# Antibody substitutions against a transposase IS200-like domain

The target is a transposase IS200-like domain-containing protein: MGVTLRTNANIAFQCAYHVVWCPKYRRKVIGGRMERRLKEIIVEVIEEKGAWLIEMETMPDHVHLLVEVDPQYGVHKLVKAIKGRSSRLLREEFPWLRSRLPSLWTNSYFVATVGGAPLSVIKRYVETQKDR

The starting Fv, numbered sequentially along its heavy (H:) and light (L:) chains: VH: DVQLQESGPSLVKPSQTLSLTCSVTGDSTENGIWSWIRKFPGNRLEYMGFVIYEGNTSYNPSLKSRISITRDTSKNQYYLDLNSVTTEDTATYYCANHFKGYWGQGTLVTVSA VL: DIVLTQSPATLSVTPGNSVSLSCRASQSIVNTLHWYQQKSHESPRLLIKYAYMSLSGIPSRFSGSGSGTDFTLSINSVETEDFGMYFCQQTYSFSSTFGGGTKLEIK

Backbone model:
Amino acid sequence: MGVTLRTNANIAFQCAYHVVWCPKYRRKVIGGRMERRLKEIIVEVIEEKGAWLIEMETMPDHVHLLVEVDPQYGVHKLVKAIKGRSSRLLREEFPWLRSRLPSLWTNSYFVATVGGAPLSVIKRYVETQKDR
Amino acid sequence: DVQLQESGPSLVKPSQTLSLTCSVTGDSTENGIWSWIRKFPGNRLEYMGFVIYEGNTSYNPSLKSRISITRDTSKNQYYLDLNSVTTEDTATYYCANHFKGYWGQGTLVTVSA
Amino acid sequence: DIVLTQSPATLSVTPGNSVSLSCRASQSIVNTLHWYQQKSHESPRLLIKYAYMSLSGIPSRFSGSGSGTDFTLSINSVETEDFGMYFCQQTYSFSSTFGGGTKLEIK
Repeated sequence: MGVTLRTNANIAFQCAYHVVWCPKYRRKVIGGRMERRLKEIIVEVIEEKGAWLIEMETMPDHVHLLVEVDPQYGVHKLVKAIKGRSSRLLREEFPWLRSRLPSLWTNSYFVATVGGAPLSVIKRYVETQKDR
Repeated sequence: DVQLQESGPSLVKPSQTLSLTCSVTGDSTENGIWSWIRKFPGNRLEYMGFVIYEGNTSYNPSLKSRISITRDTSKNQYYLDLNSVTTEDTATYYCANHFKGYWGQGTLVTVSA
Repeated sequence: DIVLTQSPATLSVTPGNSVSLSCRASQSIVNTLHWYQQKSHESPRLLIKYAYMSLSGIPSRFSGSGSGTDFTLSINSVETEDFGMYFCQQTYSFSSTFGGGTKLEIK
């Protein structure tokens, strides 16, 4: 299932993605004030990069976004920007993250176009992050 | 401080093109989402569309055949062109980066013969 | 189009009392709902984004809640500077829309 383009006088902006990533070892570190700051940072990066946030859900052990991204910029660069800035800022603001984890996030993330992945595939991705 | 300022004519005749400029200071139009929003008499707000840093746009379908939003990053400005206006296009026009909470002061444009 | 229905249209309140303003969407918009205040002769002021995220500098008496189709802006202990129009906006789709507004006025 791919992105449907709308044509007009200007370039259409129609690439929507499910994006999921986890804290290192899938540790349950997302909550309270840290969760609130994480959401603020995600929104700030998305707005800075000109992406359009449709859905954001944070769980103790993973983050799930539904986001439309300019195909010329690309979802990979957006996710890297989010994970990089959030790791730096959150580890500064919440020192207990430094003592609990060698890094905030795993090295990977899950991505699929809208309609390209059933819920079971996303769930399996999250489940496999436990040891990483 | 980020400031947005609309400029352009306050009176436009029916069938002409309404052209407005948004001048931005304190932030760069090279980043983010830059929108035009209008408020009709009676306090109804309408989202008209936006342009992003790479020039891509999205427009309200009700305006699609008549609207163009463009930008000039060297001047740190972006623009609204609305073709074939009627008296129903009389409104206060705002430029905005509404996700960041930045709005211009608004400019009233009256469309009349 | 996603229709946002705000209620009540007008809300009269004595300063010091608390109020709740409603915004209902015609379909689920998850939490992509934003609240604005617009006082006479001013531009809209963003108060809350994504249902509950307050902007810096917004008084703590303002809070937002809800998800899906039903959203609420709460103002605890209304102050005289709070009078004006309140609008909700959805950004679930690129065809973003606004509610018709609630006028908050002194009783």

All structures and binding outcomes here are computed, not measured.

## 1. H:T29->N + H:F99->N

H:T29 in CDR-H1 has no stable target contact, while H:F99 in CDR-H3 rests on target E47 and W52. The variant is predicted to bind more weakly. No reliable pose emerges, so lost aromatic packing is only a possible explanation. The starting design remains the current lead.

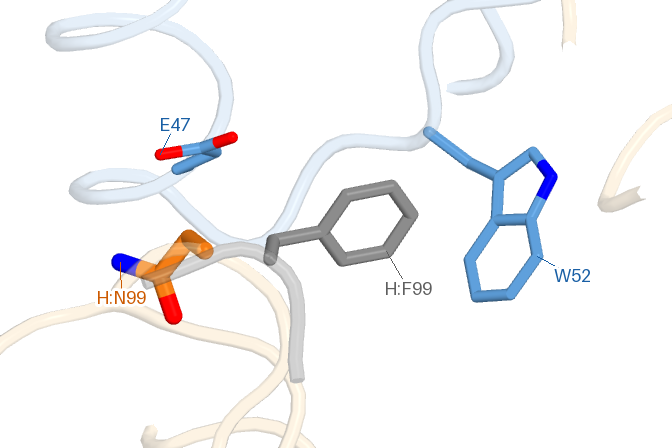
H:F99->N is overlaid on the starting pose near target E47 and W52, with the old side chain gray, the new one orange and target residues blue. Dashes in these pictures mark polar contacts in a single prediction; the text goes by what most predictions agree on, which may be fewer bonds.

## 2. H:I33->L + H:F99->D

H:I33 in CDR-H1 lies against target G50 and W52, and H:F99 against E47 and W52. Predicted binding is much weaker, and both substitutions are dropped. The pose is uncertain, but aspartate may bring an unwelcome negative charge near E47.

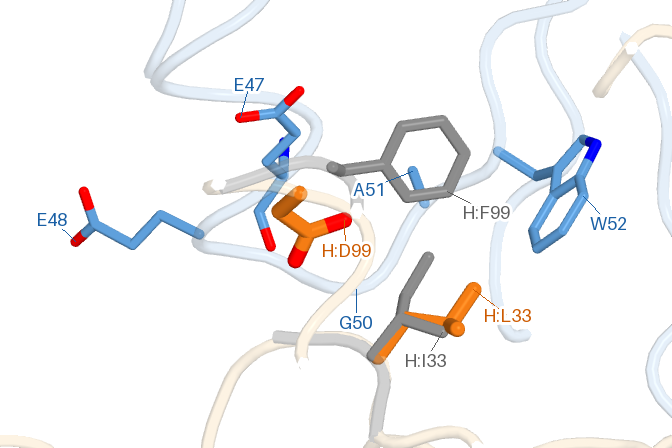
H:I33->L + H:F99->D is overlaid on the starting pose near target E47, G50 and W52.

## 3. H:E54->S + H:F99->N + L:T32->N

H:E54 in CDR-H2 touches target Q72 and sits near the like-charged D70. H:F99 covers E47 and W52, and L:T32 in CDR-L1 meets I54. This variant is predicted to bind much more tightly and becomes the current lead.

H:S54 only grazes D70 and Q72, and H:N99 keeps the E47 contact. L:N32 hydrogen-bonds to the backbone of target L53 and I54, while L:Y92 gains packing and a hydrogen bond with E55. Relieved repulsion and an amide that pairs with a strand's backbone could both help. H:F99->N also appears in variant 1, so its own effect is unclear.

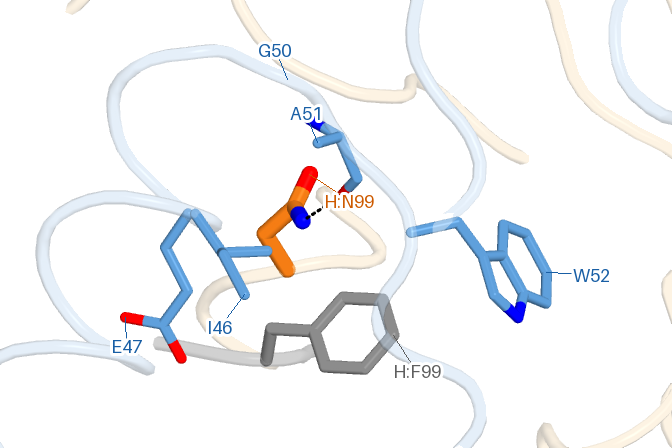
H:F99->N is shown near target E47 and W52.

## 4. H:H98->L + L:F94->Y

H:H98 in CDR-H3 leans on target W52, and L:F94 in CDR-L3 contacts F13, W52 and E68. The pair is predicted to bind much more weakly and is discarded.

L:Y94 hydrogen-bonds to E68, but neither new side chain holds W52. The bonds from L:N32 to target L53 and from L:Y92 to E55 also disappear. One new hydrogen bond apparently cannot offset these losses.

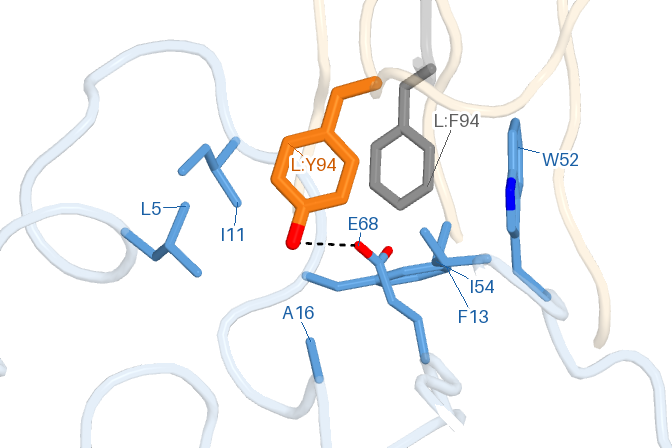
L:F94->Y is shown with target F13, W52 and E68.

## 5. H:Y59->W + L:Y50->I

H:Y59 in CDR-H2 just brushes target R6, while L:Y50 in CDR-L2 lies across V43 and L53. Much weaker binding is predicted, so the current lead stays. There is no dependable pose. Isoleucine may cover that hydrophobic patch less well than a ring, or tryptophan may be too bulky.

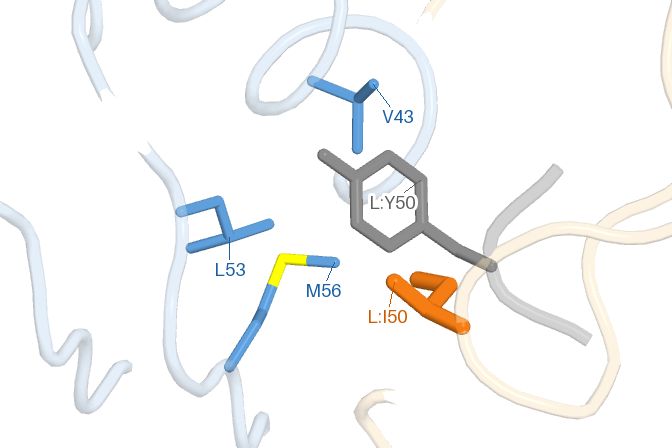
L:Y50->I is shown near target V43, L53 and M56.

## 6. H:T29->N + H:N56->G

H:T29 lacks a lasting contact, and H:N56 in CDR-H2 touches target I11. The variant is predicted to bind more tightly and takes over as the current lead.

H:N29 and H:G56 only skim E48 and A12, respectively, but the pose shifts. H:N31 now meets target K49 and forms a backbone hydrogen bond with G50, while the H:S54 backbone bonds to D70. Glycine's flexibility may let the loop settle differently, although neither substitution is tested alone.

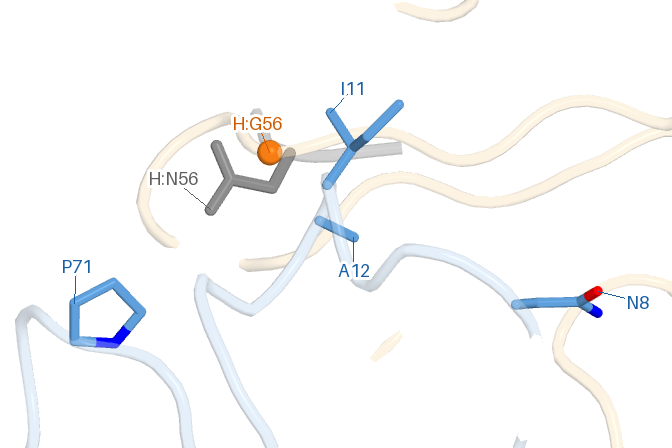
H:N56->G is shown beside target I11 and A12.

## 7. H:N31->R + H:W34->R + L:F94->Y

In CDR-H1, H:N31 contacts target K49 and the G50 backbone, while H:W34 has no stable partner on the target. L:F94 touches N10, F13, W52 and E68. Tighter binding is predicted, and all three substitutions enter the current lead.

H:R31 stretches along K49 and Y73, and L:Y94 packs against F13 and E68, its hydroxyl suiting a hydrogen bond to that carboxylate. H:R34 makes no lasting contact. H:I52 gains A12, L:Y52 bonds to K39, and H:K100 picks up E47 as H:N99 and L:K49 lose packing there. Since L:Y94 is tolerated here, H:H98->L becomes the likelier liability in variant 4.

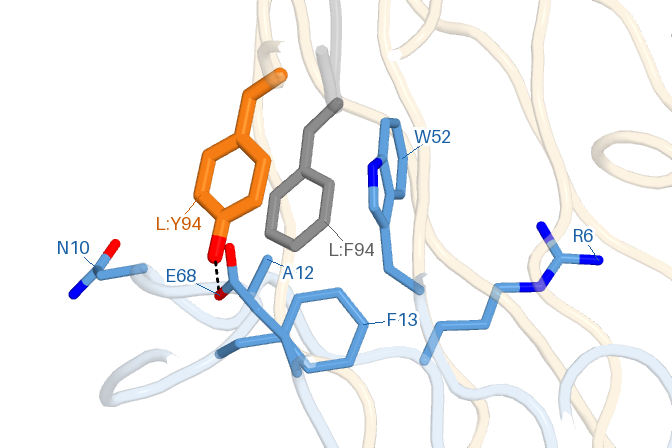
L:F94->Y is shown with target N10, F13, W52 and E68.

## 8. H:I33->F + L:S93->T

H:I33 sits on target G50 and W52, and L:S93 in CDR-L3 scarcely reaches W52. This pair is predicted to bind more weakly and is not kept.

H:F33 adds A51, H:N99 regains E47, and L:T93 stays marginal. However, H:F50 loses A12, and H:I52 loses A12 and F13. The larger ring may nudge its neighbours off that target loop.

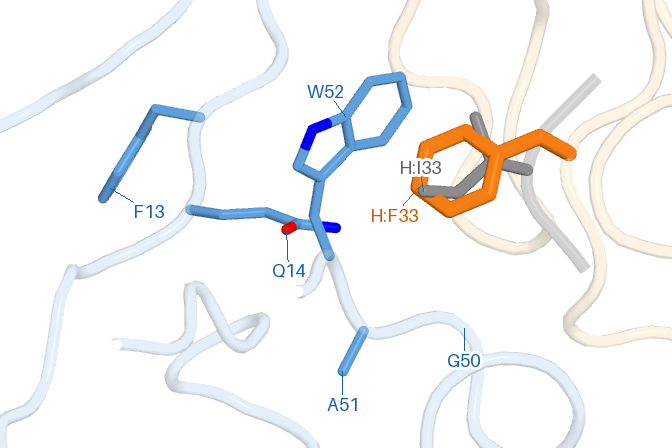
H:I33->F is shown against target G50, A51 and W52.

## 9. H:I52->N + L:S93->T

H:I52 in CDR-H2 nestles against target A12, F13 and D70, while L:S93 grazes W52. The prediction is weaker binding, leaving the current lead in place.

In a shifted pose, H:N52 hydrogen-bonds to Q14 and L:T93 meets N10. Other contacts form, but H:R31 leaves K49 and Y73, and H:I33 leaves G50. A polar amide seems a poor replacement for hydrophobic packing here.

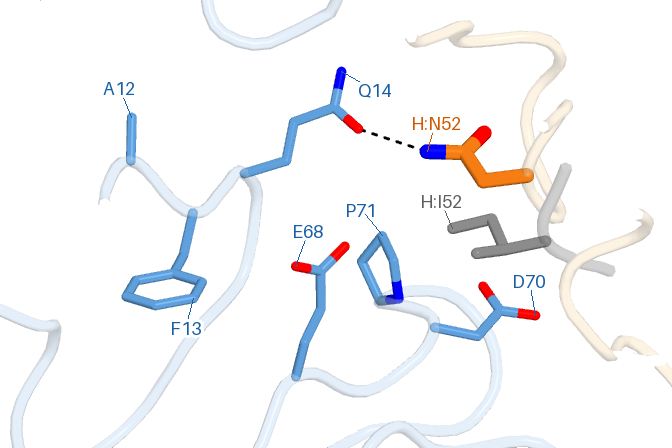
H:I52->N is shown near target A12, F13, Q14 and D70.

## 10. H:I33->F + L:I29->V + L:Y52->S

H:I33 contacts target G50 and W52, L:I29 in CDR-L1 has no steady partner, and L:Y52 in CDR-L2 hydrogen-bonds to K39. The variant is predicted to bind much more weakly and is set aside.

H:F33 meets A51 and W52, and again H:F50 and H:I52 lose A12. Neither L:V29 nor L:S52 engages the target. Serine is probably too short to reach K39, which may deepen the loss relative to variant 8.

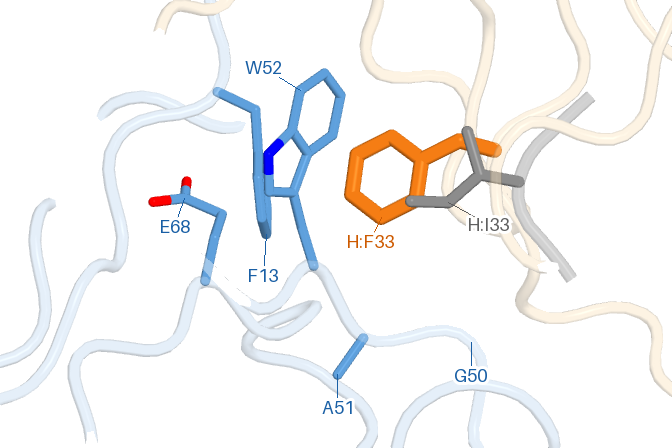
H:I33->F is shown with target F13, A51 and W52.

## 11. H:G32->F + L:N32->Q + L:Y92->G

H:G32 in CDR-H1 skims target E47, E48 and G50. L:N32 bonds to the backbone of L53 and I54, and L:Y92 in CDR-L3 covers I54 and E55, hydrogen-bonding to the latter. Predicted binding falls sharply, and none of these substitutions is retained.

With no trustworthy pose, the causes are tentative: phenylalanine may crowd the surface, glutamine may overshoot the backbone, and glycine removes a packing ring.

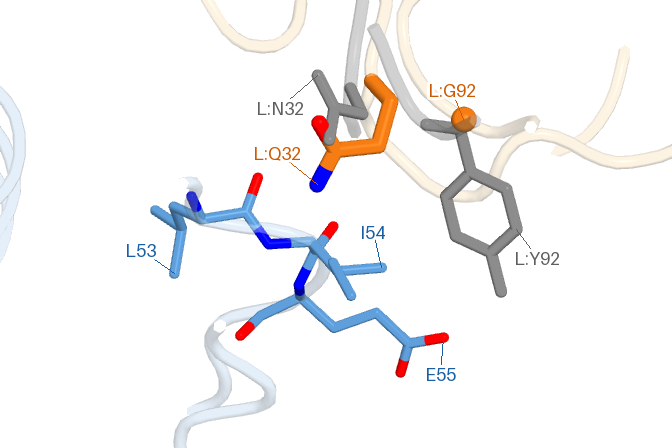
L:Y92->G + L:N32->Q is overlaid on the earlier pose beside target L53, I54 and E55.

## 12. H:I52->N + L:N31->S

H:I52 rests on target A12, F13 and D70, whereas L:N31 in CDR-L1 has no stable contact. The variant is predicted to bind more weakly, and the current lead holds.

The pose moves, H:N52 hardly reaches D70, and L:S31 remains unengaged. L:Y94 gains W52, but H:F50 loses A12 and F13. Together with variant 9, this suggests that H:I52 helps seat CDR-H2.

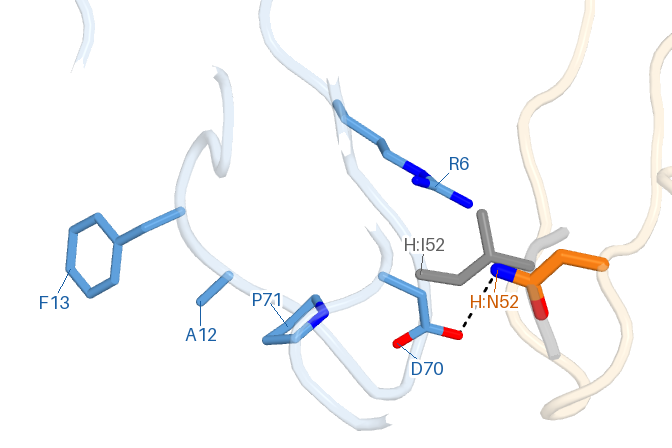
H:I52->N is shown near target A12, F13 and D70.

## 13. H:N29->V + H:F50->L + L:K49->G

H:N29 touches target E48, and H:F50 in CDR-H2 spans A12, F13 and W52. Framework residue L:K49 lies on V43 and forms a salt bridge with E47. Much weaker binding is predicted, and the substitutions are dropped.

The pose shifts, H:L50 keeps only W52, and H:V29 and L:G49 lose contact. H:Y53 and L:Y94 gain some packing, but H:I52 leaves A12 and D70, and H:R31 leaves Y73. Losing both aromatic coverage and a charge pair plausibly explains the drop.

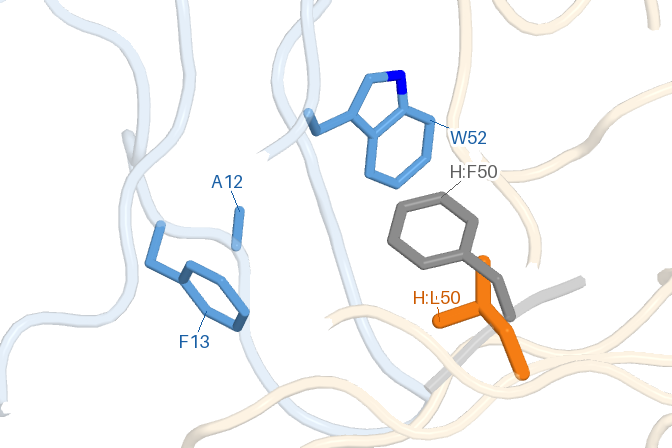
H:F50->L is shown with target A12, F13 and W52.

## 14. H:N29->D + H:S54->P + H:Y59->R

H:N29 contacts target E48. H:S54 touches Q72 and hydrogen-bonds to D70 through backbone and side chain, while H:Y59 has no lasting contact. This combination is predicted to bind much more weakly, so the current lead is unchanged.

No reliable pose is found. Proline lacks both serine's hydroxyl and its backbone NH, probably forfeiting the D70 bonds, and aspartate may repel E48.

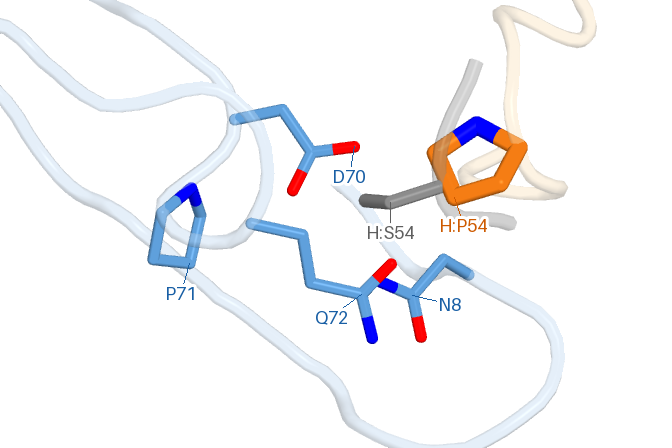
H:S54->P is shown near target D70, P71 and Q72.

## 15. H:R31->G + H:N99->F

H:R31 lies along target K49 and Y73, and H:N99 only brushes E47. The prediction is much weaker binding, and neither substitution is kept.

The pose is unresolved. Glycine gives up arginine's long packing surface, and the original phenylalanine may no longer suit the altered interface.

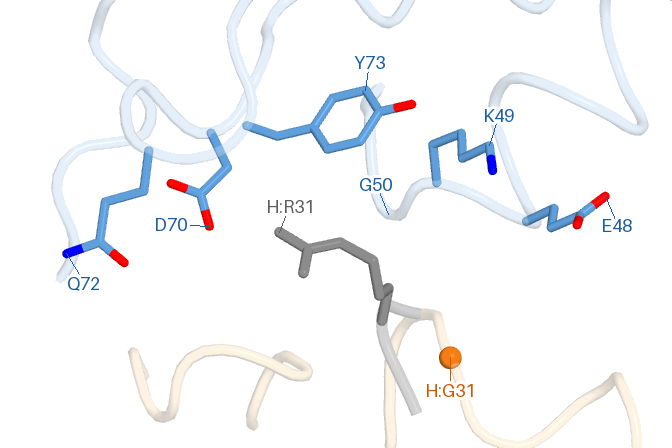
H:R31->G is shown near target K49 and Y73.

## What the predictions favor

The best design is variant 7, which has a confidently modelled interface and is predicted to bind much more tightly than the start. It carries H:T29->N + H:N31->R + H:W34->R + H:E54->S + H:N56->G + H:F99->N + L:T32->N + L:F94->Y.

Its sequence is: VH: DVQLQESGPSLVKPSQTLSLTCSVTGDSNERGIRSWIRKFPGNRLEYMGFVIYSGGTSYNPSLKSRISITRDTSKNQYYLDLNSVTTEDTATYYCANHNKGYWGQGTLVTVSA VL: DIVLTQSPATLSVTPGNSVSLSCRASQSIVNNLHWYQQKSHESPRLLIKYAYMSLSGIPSRFSGSGSGTDFTLSINSVETEDFGMYFCQQTYSYSSTFGGGTKLEIK

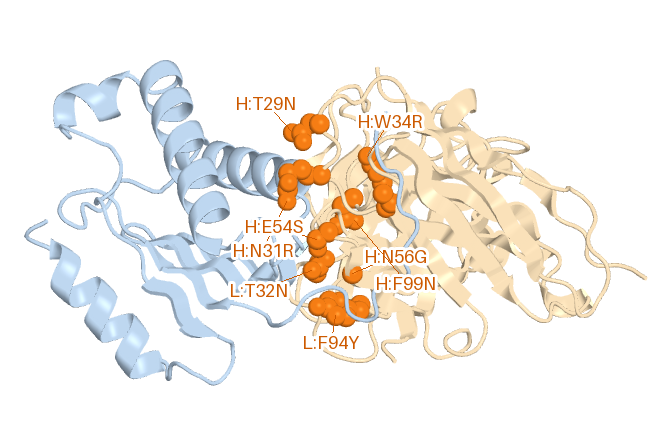
The final complex shows the target in pale blue and the binder in pale orange, with substituted side chains as orange spheres.

Because substitutions come in groups, preferences at single positions are inferences. The predictions favor hydrophobic and aromatic coverage of target W52 and the A12–F13 loop, supplied by H:I33, H:F50, H:I52 and H:H98. They also favor a ring at L:Y50 over target V43 and L53, and a long side chain at H:R31 along K49 and Y73.

Around this core, the favored polar groups match specific partners. The amide of L:N32 meets the target backbone at L53 and I54, and the small, neutral H:S54 bonds to D70. Tyrosines L:Y52, L:Y92 and L:Y94 reach target K39, E55 and E68, respectively, while the positive L:K49 pairs with E47.

The predictions argue against acidic side chains near target E47, E48 or D70, extra bulk at H:G32 or H:I33, asparagine at H:I52 and proline at H:S54. They also discourage shortening side chains that already pack or bond, and trading established packing for an isolated hydrogen bond.